Client: An asparagine sits in a short loop between helices of my target, an HTH luxR-type domain-containing protein from Streptosporangiaceae.

The target sequence is MVDALRALFEALWARATPLRYPPGAVQVLRLASQGLCDETISRVLNLSVRTVRTRSAEAMSELGVQSRFQAGVEATRRGWL

The starting antibody Fv is VH: QVQLQQSGPELVRPGASVKMSCKASGYDFDEYHIHWVKQRPGQALEWIGMIDPDNGDTTLNQKFRGKATLNVDKSSNTAYMQLSSLTSEDSAVYYCARLGYATSYWGQGTTLTVSS VL: DIQMTQSPASLSASVGETVTITCRASENISYWPTWYQQKQGKSPQLLVYNAKNLAEGVPSRFSGSGSGTQFSLKINSLQPEDFGGYFCQHNSVYPLTFGGGTKLEVK

Backbone model:
Amino acid sequence: MVDALRALFEALWARATPLRYPPGAVQVLRLASQGLCDETISRVLNLSVRTVRTRSAEAMSELGVQSRFQAGVEATRRGWL
Amino acid sequence: QVQLQQSGPELVRPGASVKMSCKASGYDFDEYHIHWVKQRPGQALEWIGMIDPDNGDTTLNQKFRGKATLNVDKSSNTAYMQLSSLTSEDSAVYYCARLGYATSYWGQGTTLTVSS
Amino acid sequence: DIQMTQSPASLSASVGETVTITCRASENISYWPTWYQQKQGKSPQLLVYNAKNLAEGVPSRFSGSGSGTQFSLKINSLQPEDFGGYFCQHNSVYPLTFGGGTKLEVK
């Protein structure tokens, strides 16, 4: 059962073809996947904290995930990272 | 095109205050910090501080606490720096800058001369 | 505060020579330094970010390298437009600090 559900999930996910992804959101996600907090990402990228959070949320929404850990895993599977 | 247009040169007396401006264009002003940098003739750059235009939060170099005050006006996409209790040591070129990861944009500089 | 010690402070070279400028951080920096060029009387211009990545439009004769606390900017086959000021900068923590600069002059 678990293996069949995983296979179905991955097949559906593989059919999702992301449109060109904004470079700013990829940068935020890359740093977040390395464990950096929003304040550090804000300093490194010179972005307001609100913008960091917005771009992080946009990336998670596009990837269809609920957490930064899942976002890092899923972005890596798609070759974004 | 991203541009940072700074106010013109200032000639002031010791003990006075000065307020200089940095008008941003070509991007969403609220998205990026604005940094302020001091450069005396023939000397290295010194970081004064930065301001987050979204919420007005600032971080100042401890050396400039009590000397510099940073503000923004979102409606005009303009950052301001006020320098108080001016001395000859404050004579310098002052830059505003957007210091991004892979890009940087600098204003043309505002020359401040403090002369008795 | 992290100090950025840059050397040499001045350097004379001829067109066609290769030069190297170094920058040492007083402690390990989490993100590699940024390198700027500054012509006299002008605003700084970005050359290298994250120690080794060339900014858009920067010629390939420029290269950055290093790790830990030591970083270098190399300019191969100097051109007349390469003479001027150079400095490094870190953004690992506030305050941001800059190297003391290198004045590259024609011999």

Consultant: That asparagine is target N46, with R43 and V44 on the preceding helix and R50 on the next. Numbering runs sequentially along each chain, including the antibody's heavy (HC) and light (LC) chains. All structures and binding effects here are computed, with none checked by experiment.

Client: What does HC Y32S+H35T+D54S do?

Consultant: Y32 rests against target L47, H35 hydrogen-bonds to target N46, and D54 forms a salt bridge with target R50. The predicted effect is negative. No reliable binding arrangement emerges, perhaps because the shorter side chains cannot reach those partners, so the starting design stays.

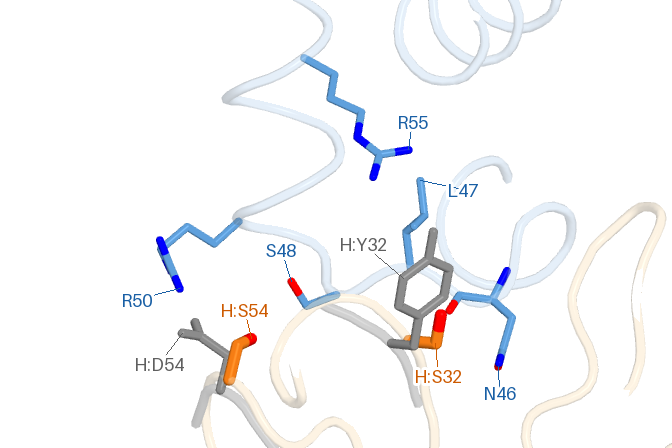
HC Y32S and D54S overlaid on the earlier pose near target N46, L47, S48, R50 and R55, with old side chains gray, new ones orange and target residues blue. In every panel, a dashed line is a polar contact in that particular model; the description keeps to bonds found in a majority of the models.

Client: And LC Y31W?

Consultant: Y31 only grazes target L36. The predicted effect is about neutral, and the substitution is not kept. Tryptophan packs against target F9 and V44, but HC Y101 loses target L45, so gains and losses may cancel.

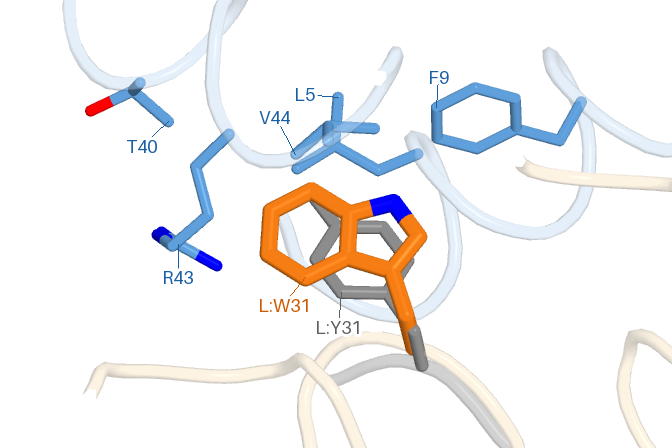
LC Y31W with target L5, F9, T40, R43 and V44.

Client: What about LC N91L?

Consultant: N91 hydrogen-bonds through its backbone to target R43. The substitution is predicted to improve binding, giving the best design so far. Leucine only brushes target R43 and V44, but HC Y101 gains packing and a backbone hydrogen bond with V44, while HC H33 loses a bond to target N46. The benefit may be indirect, through the seating of the neighboring HC loop.

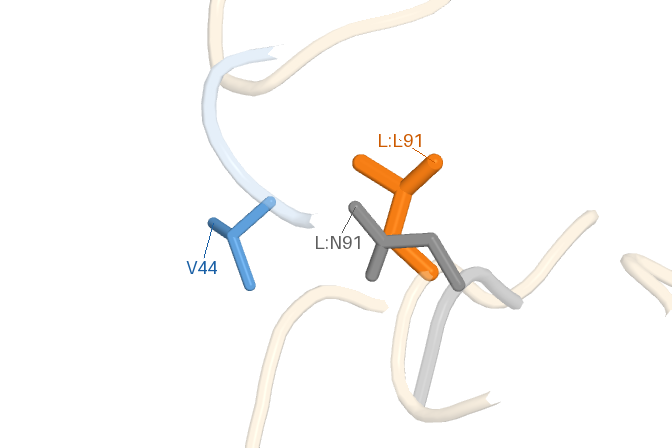
LC N91L beside target V44.

Client: Suppose we add HC L99I with LC K52L+V93E.

Consultant: L99 lightly touches target N46, V93 lightly touches target R43, and K52 has no steady partner. The predicted effect is positive, and all three carry forward. The binder shifts, yet these positions still make little or no contact, which leaves the gain unexplained and no single substitution to credit.

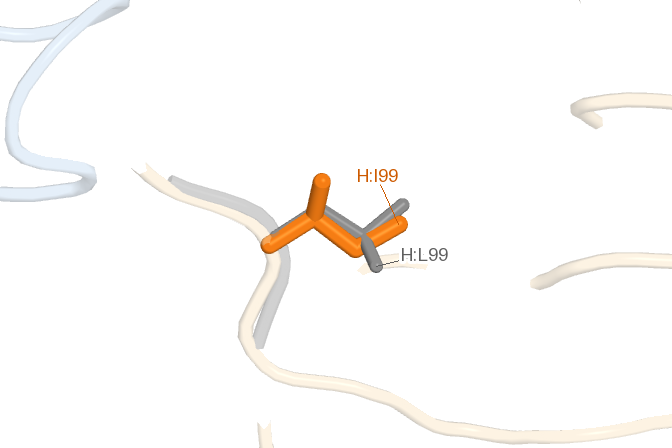
HC L99I, with no target residue close enough to draw.

Client: How does LC L91W fare?

Consultant: In the best design so far, L91 has a backbone hydrogen bond to target R43. Tryptophan is predicted to impair binding. It keeps that bond and packs on R43, but the binder moves and HC H33 loses contacts with target N46 and L47. The bulky ring probably disturbs the grip on that loop.

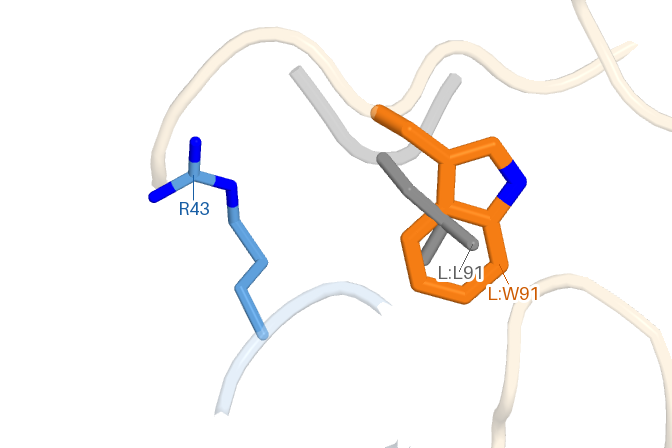
LC L91W beside target R43.

Client: What happens with HC D54G+G100R and LC N53D?

Consultant: D54 pairs with target R50, G100 skims target V44 and N46, and N53 has no lasting contact. The predicted effect is strongly negative, and the models settle on no dependable pose. Losing the salt bridge or crowding an arginine into glycine's space could each contribute.

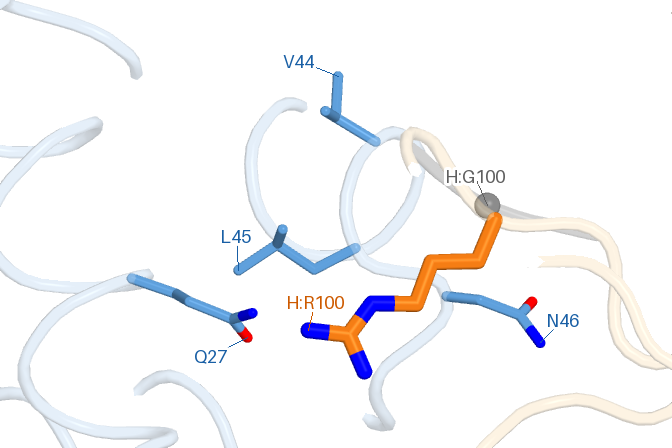
HC G100R overlaid on the earlier pose near target Q27, V44, L45 and N46.

Client: And HC I99W alone?

Consultant: I99 makes only glancing contact with target R43 and N46. This design is predicted to impair binding severely. Tryptophan packs on N46 and bonds to it through the backbone, but the binder shifts and HC Y101 loses its backbone bond to target V44. The position seems to lack room for so large a group.

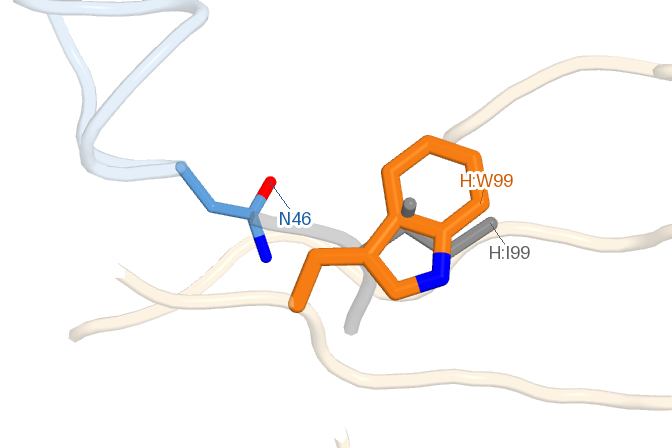
HC I99W beside target N46.

Client: What about HC H35L+I99R with LC Y94W?

Consultant: H35 hydrogen-bonds to target N46, I99 lies at the edge of target R43 and N46, and Y94 leans on R43. Together they have a strongly negative predicted effect. Arginine bonds to the target backbone at R43 and V44, and tryptophan still packs on R43. However, leucine cannot replace histidine's hydrogen bond, and HC Y101 lets go of V44. Either loss may matter.

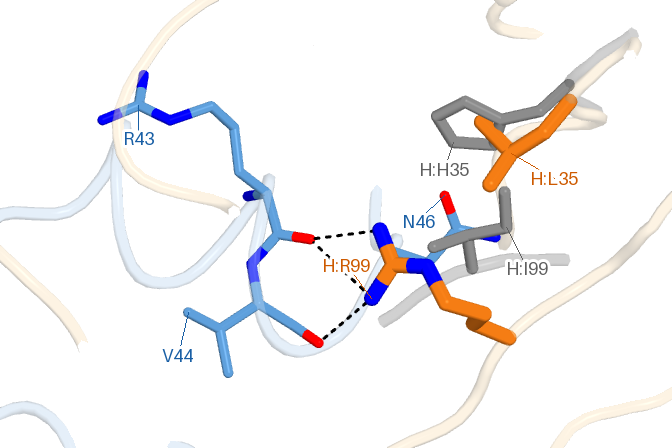
HC I99R and H35L with target R43, V44 and N46.

Client: How about HC D30G with LC L91A+S92Y?

Consultant: D30 is in faint contact with target S48 and T51, while L91 and S92 both bond to target R43 through their backbones. The combination is predicted to impair binding greatly. Glycine grazes target S48 and R50, and neither LC position keeps a steady contact in the shifted pose. Releasing R43 is a plausible cause.

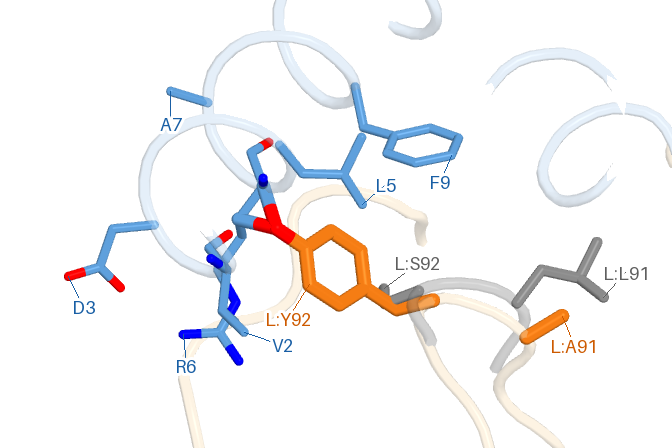
LC S92Y and L91A with target V2, D3, L5, R6, A7 and F9.

Client: And HC D54T with LC S92R+Y94N?

Consultant: D54 holds target R50, while S92 and Y94 flank target R43. The predicted effect is strongly negative, with no trustworthy pose. The design removes an acid beside one target arginine and adds positive charge near another, which probably suits neither.

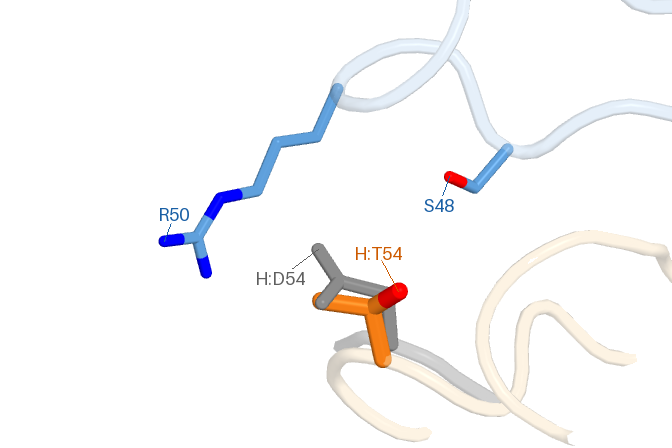
HC D54T overlaid on the earlier pose near target S48 and R50.

Client: What does HC Y101R do?

Consultant: Y101 packs on target V44 and shares a backbone hydrogen bond with it. Arginine is predicted to impair binding. Both contacts survive, but the binder shifts and HC H33 stops packing on target N46. An aromatic ring may suit this nonpolar spot better than a flexible, charged side chain.

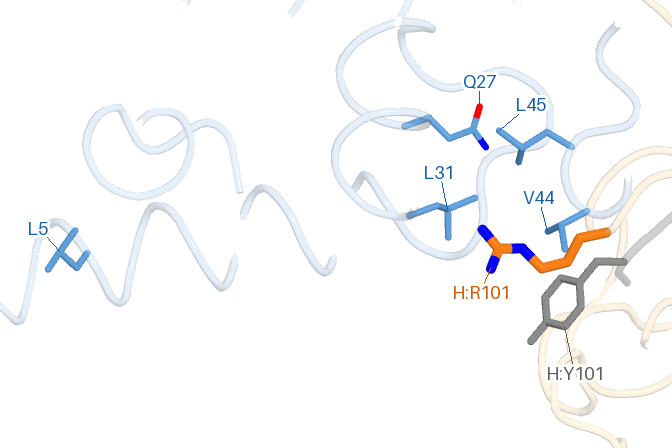
HC Y101R with target L5, Q27, L31, V44 and L45.

Client: And HC H33N?

Consultant: H33 packs on target S42, N46 and L47, bonding to N46 through its own backbone and to the backbone of L47. The predicted effect is positive, making this the best design so far. Asparagine keeps those bonds and adds one to S42. As the binder shifts, HC D52 bonds to the backbone of target V49 and HC Y101 reaches target F9. The compact amide probably fits this loop better than the ring.

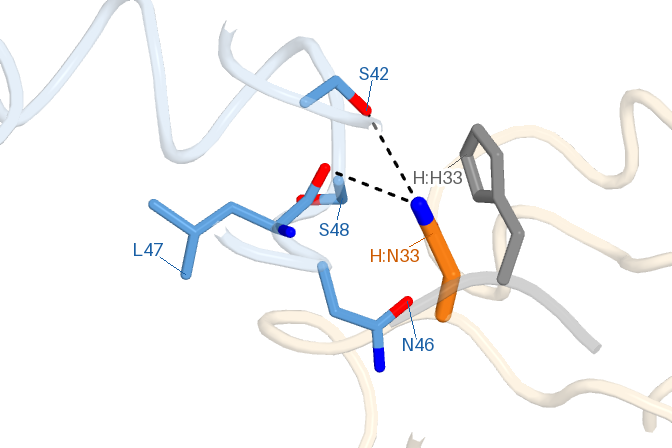
HC H33N with target S42, N46, L47 and S48.

Client: What about HC N33F?

Consultant: N33 hydrogen-bonds to target S42, N46 and L47. Phenylalanine is predicted to impair binding. It packs broadly along the loop and keeps the backbone bonds to N46, but those to S42 and L47 vanish, as does HC D52's bond to target V49. Packing apparently cannot replace the polar contacts.

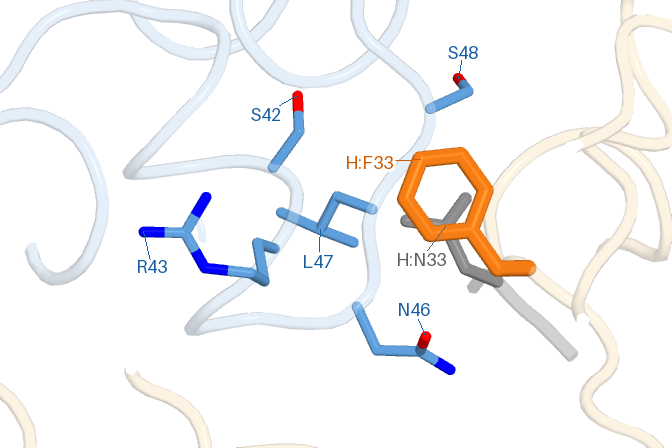
HC N33F with target S42, R43, N46, L47 and S48.

Client: And HC N33S?

Consultant: This replaces the same asparagine, with its bonds to target S42, N46 and L47. The predicted effect is negative. Only the backbone bonds to N46 remain, and HC A102 and LC Y49 lose target W13. Serine is polar but probably too short, so N33 stays.

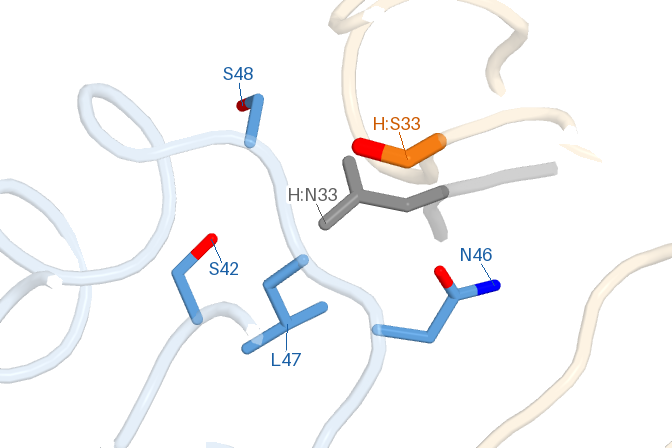
HC N33S with target S42, N46, L47 and S48.

Client: How does HC D54L fare?

Consultant: D54 packs against target R50 and pairs with its charge. Leucine is predicted to impair binding sharply. It merely brushes target T51, and although HC D52 gains hydrogen bonds in the shifted pose, HC D30 and E31 lose theirs to target S48. As a lone substitution, it gives the clearest sign that the salt bridge anchors this edge.

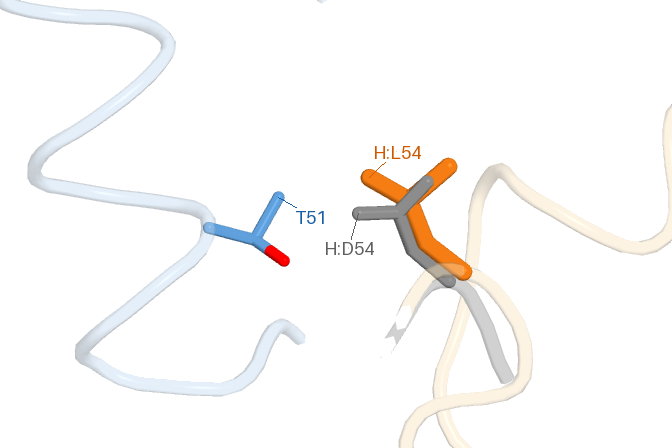
HC D54L beside target T51.

Client: Which design is best overall?

Consultant: The one carrying HC H33N+L99I and LC K52L+N91L+V93E. It is predicted to improve binding greatly over the start, though its modeled interface is only moderately certain.

Its sequence is VH: QVQLQQSGPELVRPGASVKMSCKASGYDFDEYNIHWVKQRPGQALEWIGMIDPDNGDTTLNQKFRGKATLNVDKSSNTAYMQLSSLTSEDSAVYYCARIGYATSYWGQGTTLTVSS VL: DIQMTQSPASLSASVGETVTITCRASENISYWPTWYQQKQGKSPQLLVYNALNLAEGVPSRFSGSGSGTQFSLKINSLQPEDFGGYFCQHLSEYPLTFGGGTKLEVK

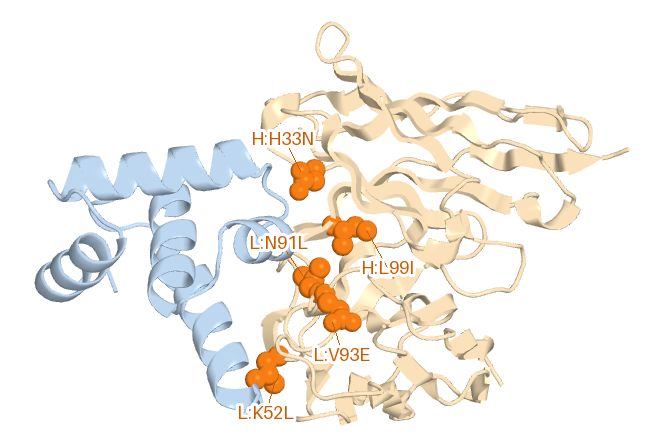
The final complex, with the target pale blue, the binder pale orange and side chains that differ from the start as orange spheres.

Client: So what does this target want from a binder?

Consultant: The predictions favor a polar grip around target N46: asparagine at HC 33, supported by HC H35. They favor acids facing the target's arginines, HC D54 for R50 and HC E31 for R55, although E31 is never varied. Tyrosine at HC 101 covers target V44, F9 and W13. Around target R43, they favor leucine at LC 91, with LC S92 providing a backbone bond and LC Y94 packing.

They disfavor tryptophan at HC 99 or LC 91, arginine at HC 101, phenylalanine or serine at HC 33, and losing the acid at HC 54. Extra local contacts seem not to pay when they loosen the hold on target V44 and the N46 loop.